# A minibinder against the C-terminal end of a Moritella DUF6957 protein

A phenylalanine, one residue from the end of the chain, was the most distinctive feature of this site on a DUF6957 family protein from Moritella. It lay in a loop following a short helix. The binder was a helical miniprotein of 76 residues.

Target: MITEIKDWYIVDVYKDKLFEERIGKVLWGIVIHDEQGRFKTGDYVCTSRLLKISPEKREAYTRTGSSYLLHGSGERVGIAHDDLAIISMGVSPSELDCIKNGFD

Starting binder: SLRRRSARELVEMVRQFFRGIAEEGFVDFEGVRYSASEARTVLREALLAQVPRLSRAEREEVIDVIRREARRYGFR

Co-folded model of the target and the binder:
């Protein structure tokens, strides 16, 4: 039950915009291959809450039992909880940053 | 709440924003004049509300326009 992704983000989810209390982590990335056929190549994925992530081992596991292999480079970013719905709908963390900060 | 807007309308707002700030110091959206600070807020809120509802191709177009216009006018 493995999904392989590229251009991935480890997304720290904070309780609010003060970024003082992290309430969980999710993974956002572009699907390369999915063993179960849930995703097509090129689709985004925004995972449920991560139980474990090891960038050095290129692995991540979700609370719901899905496994991910991380290809290439990635980034680590923080978002407020209110923005989780936005990235869950397919807006990448980079696109979110562009919208929130691109006009300053 | 926020008025629904198409990708084309969002692109127009983005272009109006950057041109207005660069050339005038104010921005007109749909016949209403805004200061730079007000326009930034109005545009950001419109984008946050509408971009997730666009197709991937439309979203990429809007984001590309933002990046291109920002570069053209010396933002970021």
């Amino acid at each position: 039950m493995i999904t392989e992704i590229k251009d991935w983000y480890i997304v720290d989810v904070y309780k609010d915009k003060l970024f003082e209390e992290r309430i969980g982590k999710v993974l956002w990335g572009i699907v390369i291959h999915d063993e179960q056929g849930r995703f097509k190549t090129g689709d985004y994925v925004c995972t449920s809450r991560l139980l474990k992530i090891s960038p050095e081992k290129r692995e991540a596991y979700t609370r719901t039992g899905s496994s991910y292999l991380l290809h290439g480079s990635g980034e680590r970013v923080g978002i407020a909880h209110d923005d989780l719905a936005i990235i869950s709908m397919g807006v990448s963390p980079s696109e979110l940053d562009c919208i929130k900060n691109g006009f300053d | 709440s926020l008025r629904r807007r198409s990708a084309r309308e969002l692109v127009e707002m983005v272009r109006q924003f950057f041109r207005g700030i660069a050339e005038e110091g104010f921005v007109d959206f749909e016949g209403v004049r805004y200061s730079a600070s007000e326009a930034r807020t109005v545009l950001r809120e419109a984008l946050l509300a509408q971009v997730p509802r666009l197709s991937r191709a439309e979203r990429e177009e809007v984001i590309d326009v933002i990046r291109r216009e920002a570069r053209r006018y010396g933002f970021r």

All structures and binding effects described here were computed, not measured. Each step was compared with the parent, the best design up to that point.

## The nonpolar face and helix 1

The first step combined the binder replacements L47->S and I66->V and was predicted to bind far more weakly. L47 in helix 2 had rested against target I99 and F103, and I66 in helix 3 against C98 and F103. The variant could not be placed reliably on the target. Both replacements removed nonpolar bulk, a plausible cause, but their effects could not be separated.

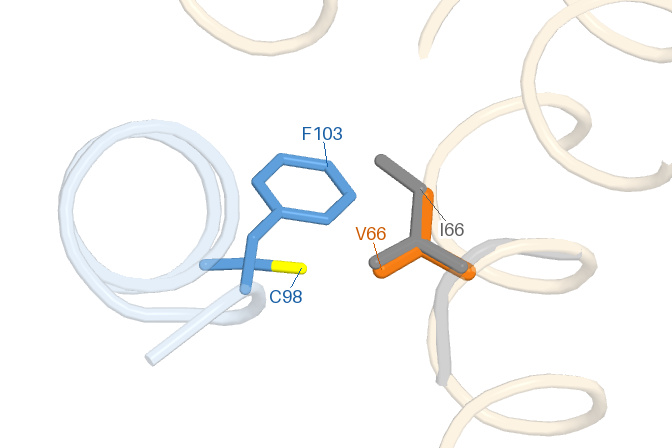
I66->V near target C98 and F103, overlaid on the parent's pose, with the old side chain gray, the new one orange and target residues blue. Throughout, dashed lines are the polar contacts of just the one model drawn; a bond that most other predictions lack is treated as absent in the text.

E23->L, in helix 1, came out far behind in the prediction. The glutamate had made no lasting contact with the target, yet the leucine variant had no dependable binding arrangement. The contacts did not explain this.

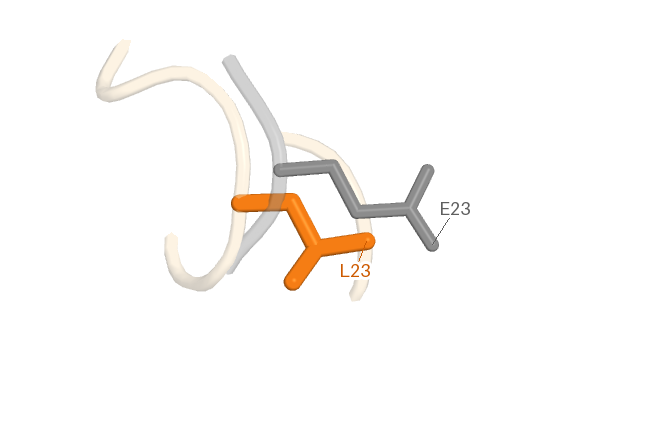
E23->L overlaid on the parent's pose, with no target residue close enough to draw.

## Arginines and their neighbours in helices 2 and 3

Together, R59->S and R67->M underperformed badly in silico. In helix 3, R59 had hydrogen-bonded to the backbone of target G90 while lying against V91 and E95, and R67 had hydrogen-bonded to target S94. Serine lacks arginine's reach and methionine its donor groups, which may explain why the complex became uncertain.

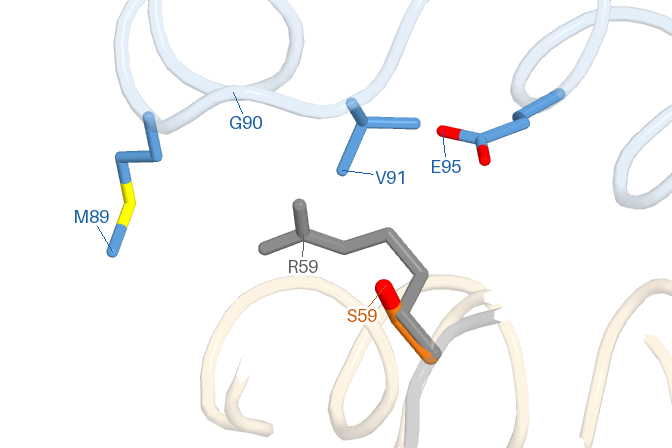
R59->S overlaid on the parent's pose, near target M89, G90, V91 and E95.

R59->M alone was predicted to bind much more weakly, again without a reliable placement. Methionine is long and flexible but cannot donate a hydrogen bond to target G90, so arginine's charged tip probably mattered as well as its length.

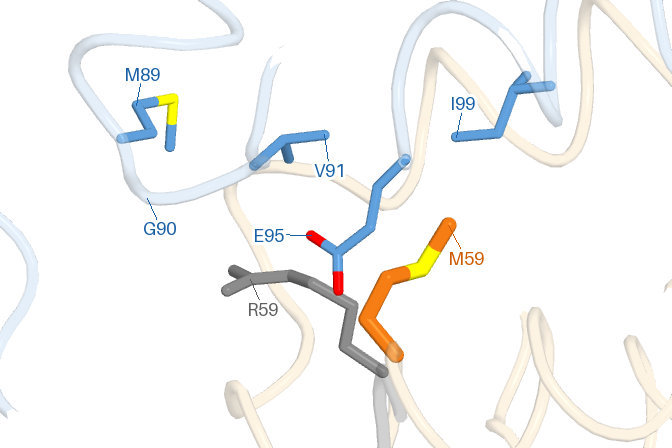
R59->M overlaid on the parent's pose, near target G90, V91, E95 and I99.

The next step, R40->W with I63->L, fell far behind in the prediction. R40 in helix 2 had touched target F103 and D104, with a hydrogen bond to the former's backbone and a salt bridge to the latter. The variant docked differently: W40 met target M89 and V91 and bonded to the M89 backbone. In helix 3, position 63 moved from target E95, C98 and I99 to I99 and K100. Either replacement could have driven the rearrangement.

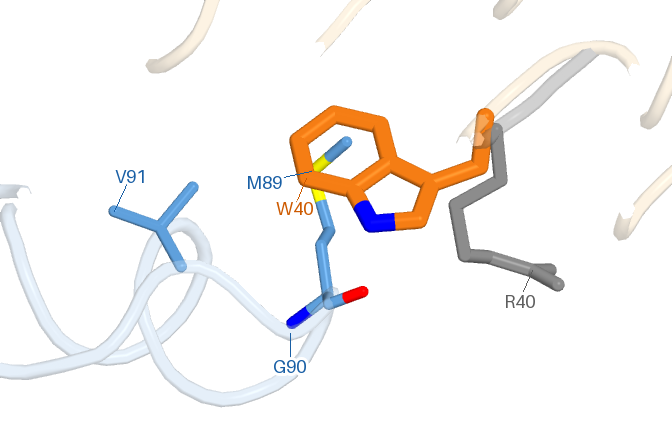
R40->W near target M89, G90 and V91, with the old binder overlaid on the new pose.

I66->S was predicted to bind more weakly. Where isoleucine had contacted target C98 and F103, serine only grazed C98, probably being too small and polar for the space. Binder R44 and L48 gained contacts, but the F17 contact with target F103, the R40 salt bridge to D104 and the R59 contact with V91 disappeared.

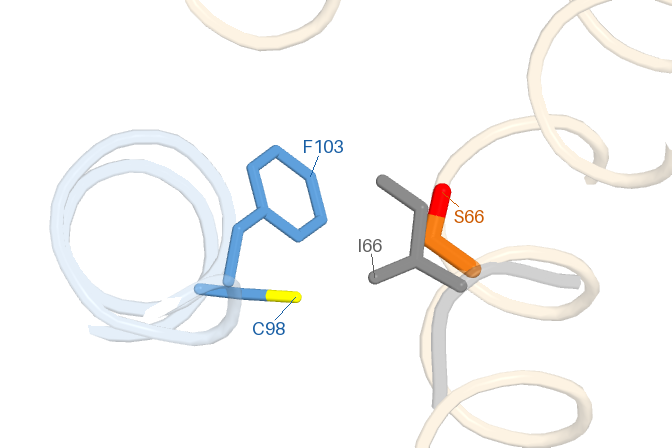
I66->S near target C98 and F103.

R44->Y, in helix 2, underperformed by a wide margin in silico. The arginine had hydrogen-bonded to the backbone of target K100 and formed a salt bridge with D104. Tyrosine leaned on I99 and K100 but made neither bond. The binder shifted, R40 lost its own polar links and F17 left target F103. The target's acidic end appeared to favor a positive partner.

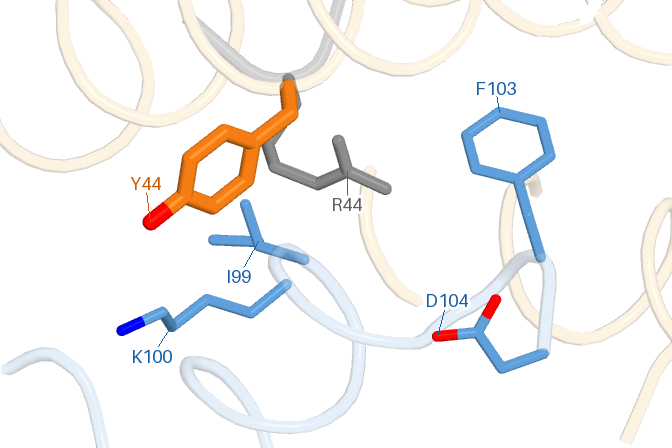
R44->Y near target I99, K100, F103 and D104.

The pair R40->L and R59->M was predicted to bind far more weakly and gave no trustworthy complex. Neither new side chain could supply arginine's bonds to target F103, D104 or G90. Since R59->M had done similar damage alone, this revealed little about L40.

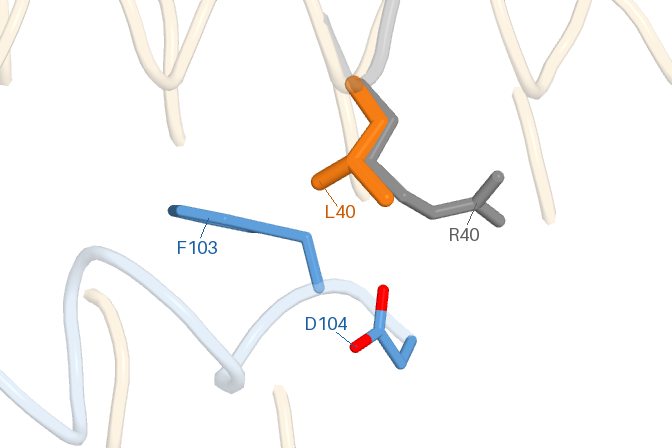
R40->L overlaid on the parent's pose, near target F103 and D104.

## Around the edges of the nonpolar patch

F17->V with V51->Y came out behind in the prediction. The smaller V17 in helix 1 lost touch with target F103. In helix 2, Y51 kept valine's contact with target I99, reached V91 and hydrogen-bonded to E95. However, binder R59 lost its contacts with V91 and E95, and L47 left F103. The tyrosine may have crowded R59, though neither replacement was tested alone.

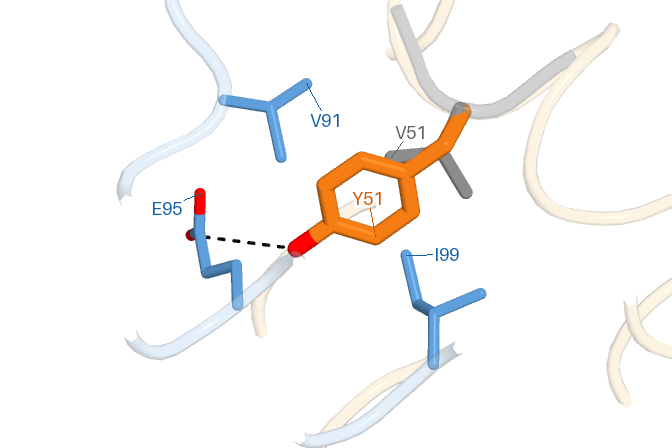
V51->Y near target V91, E95 and I99.

E24->R, in helix 1, was predicted to bind more tightly and was carried into the new parent. Neither side chain made steady contact with the target. Reversing the charge might have suited the acidic site from a distance, but the contacts offered no explanation.

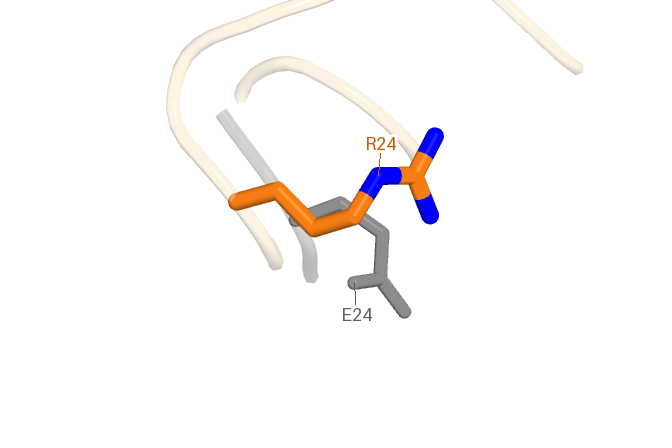
E24->R, with no target residue close enough to draw.

F75->I, in the binder's C-terminal loop, underperformed heavily in silico. In the current parent, F75 lay against target F103 and D104, whereas isoleucine only brushed them. The shorter, branched side chain probably could not match the ring's reach and flat surface.

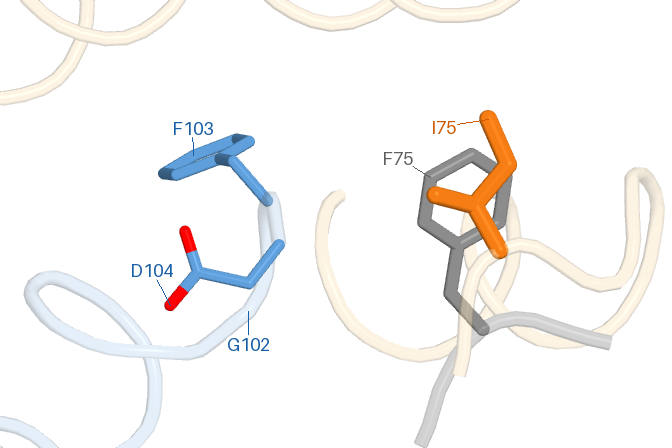
F75->I near target G102, F103 and D104.

With P52->E, in helix 2, the binder was predicted to bind much more weakly. Proline had nestled against target I86, M89 and V91. Glutamate found no lasting partner, and the binder adopted another orientation. A charge likely suited this nonpolar patch poorly, and losing proline may also have altered the backbone.

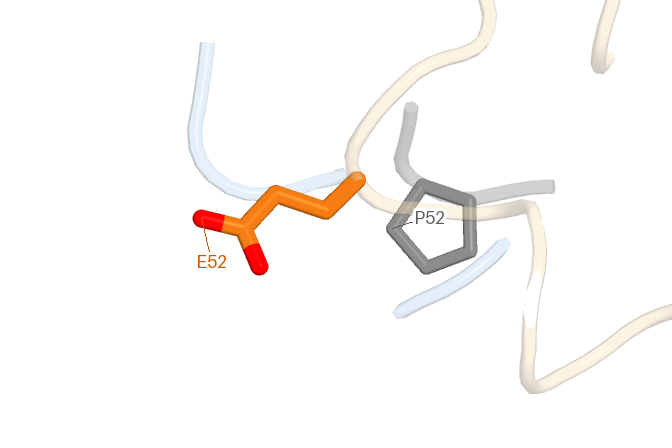
P52->E with the old binder overlaid on the new pose and no target residue close enough to draw.

## Position 18 and the helix 3 arginines

F18->H, in helix 1, came out about level in the prediction and was not kept. Histidine retained the contact with target F103 and added a hydrogen bond to the G102 backbone. That gain may have been offset as binder F17 and I66 left F103 and R59 lost the salt bridge it made to target E95 in this parent.

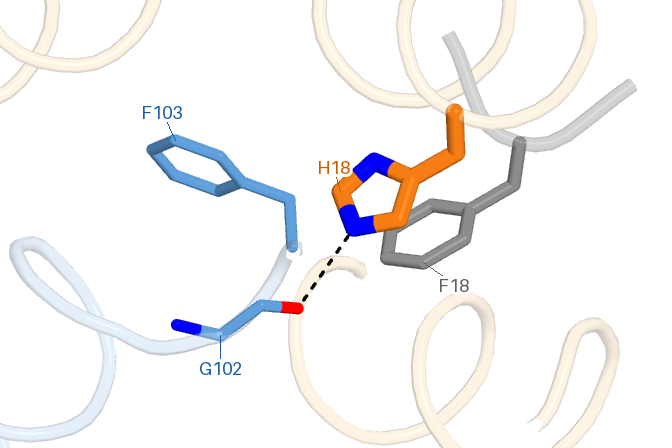
F18->H near target G102 and F103.

R67->V came out far behind in the prediction. Valine could not make arginine's hydrogen bond to target S94 and only skimmed C98, while binder F75 lost contact with target F103. A long polar side chain seemed to help secure this edge.

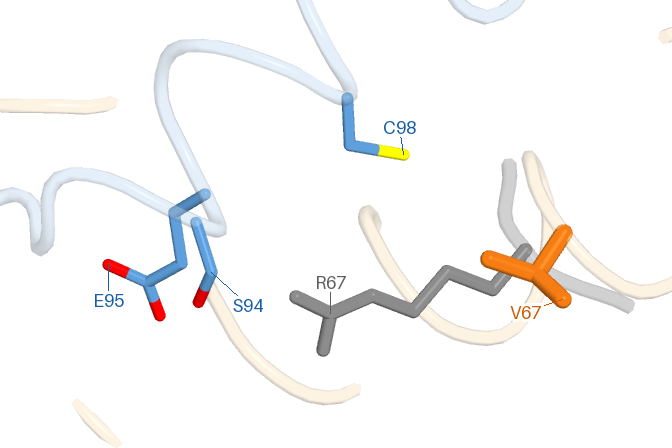
R67->V near target S94, E95 and C98.

R59->H was predicted to bind far more weakly, and its position on the target was left unresolved. Histidine is shorter and mostly neutral, so it probably could not reproduce both the hydrogen bond to target G90 and the salt bridge to E95. Like serine and methionine, it lacked arginine's combination of reach and charge.

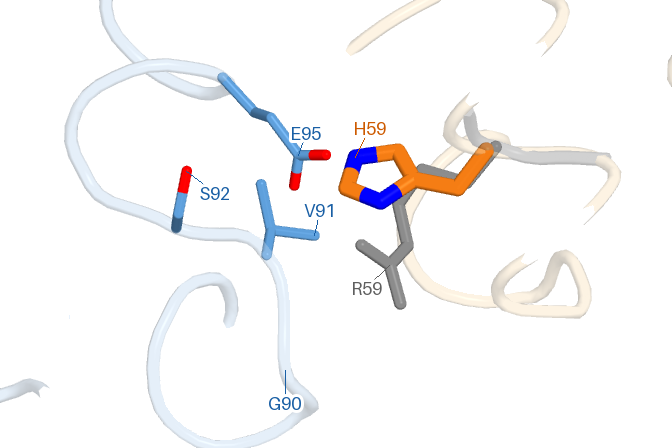
R59->H overlaid on the parent's pose, near target G90, V91, S92 and E95.

F18->Y with E45->A outperformed the parent in silico, and both were carried forward. Tyrosine kept the contact with target F103 and also touched G102, bonding to its backbone. Position 45 in helix 2 had no steady target partner before or after. Binder L48 gained target K100, while F17 left F103 and both R40 and R44 lost their salt bridges to D104. Neither replacement could be credited alone.

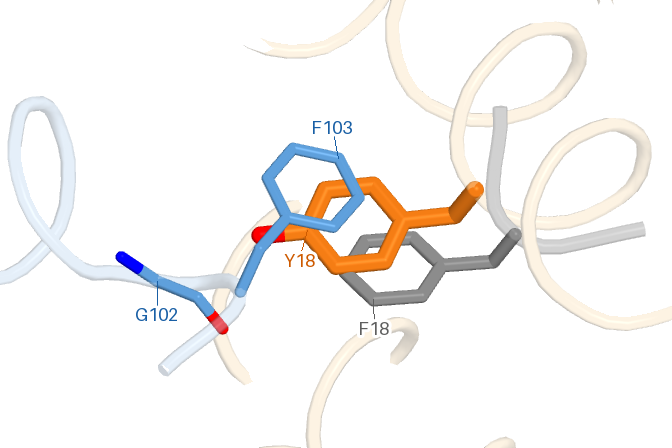
F18->Y near target G102 and F103.

Y18->L was predicted to bind more tightly still and was kept. Leucine gave up target G102 but stayed against F103. Binder R44 regained its salt bridge to D104, R40 touched D104 and L47 returned to F103, although L48 left K100. The smaller side chain may have let its neighbours settle more closely. As with histidine, a bond to G102 did not appear decisive.

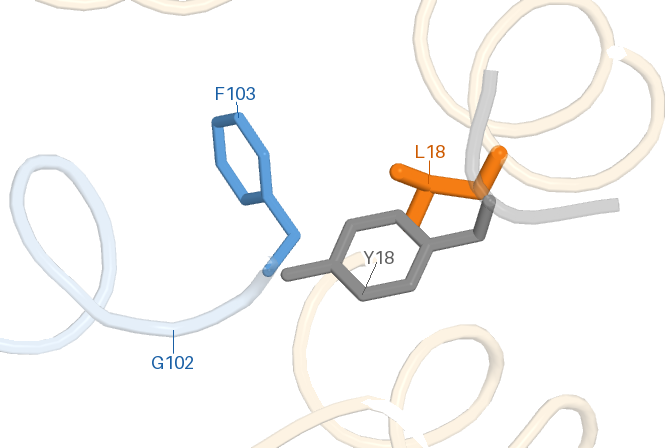
Y18->L near target G102 and F103.

## What the target wants

The best design carried F18->L, E24->R and E45->A. It came out far ahead of the start in the prediction, with a confidently modelled interface.

Final binder: SLRRRSARELVEMVRQFLRGIAERGFVDFEGVRYSASEARTVLRAALLAQVPRLSRAEREEVIDVIRREARRYGFR

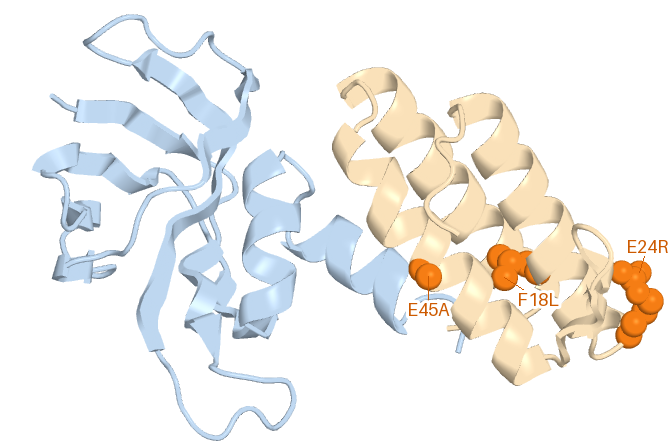
The final complex, with the target pale blue, the binder pale orange and the side chains that differ from the start as orange spheres.

The predictions favored a nonpolar surround for target F103, supplied by binder L18, L43, L47, I66 and F75. Position 18 needed no ring, whereas 75 preferred phenylalanine to isoleucine. Binder L47, L48, V51 and I63 covered target I99, and P52 met I86, M89 and V91.

Around this core, they favored long, positive hydrogen-bond donors: binder R44 at target K100 and D104, R59 at G90 and E95, and R67 at S94. R40 and R56 bonded to the backbones of target F103 and G42, but neither was tested alone. Away from the interface, the favored design kept E23 and carried R24 and A45, for reasons the contacts left open.

The predictions argued against exchanging the arginines at 44, 59 or 67 for neutral residues, putting a small polar side chain at 66, or placing an acid at 52. An added hydrogen bond was no guarantee of tighter predicted binding when neighbouring contacts were lost.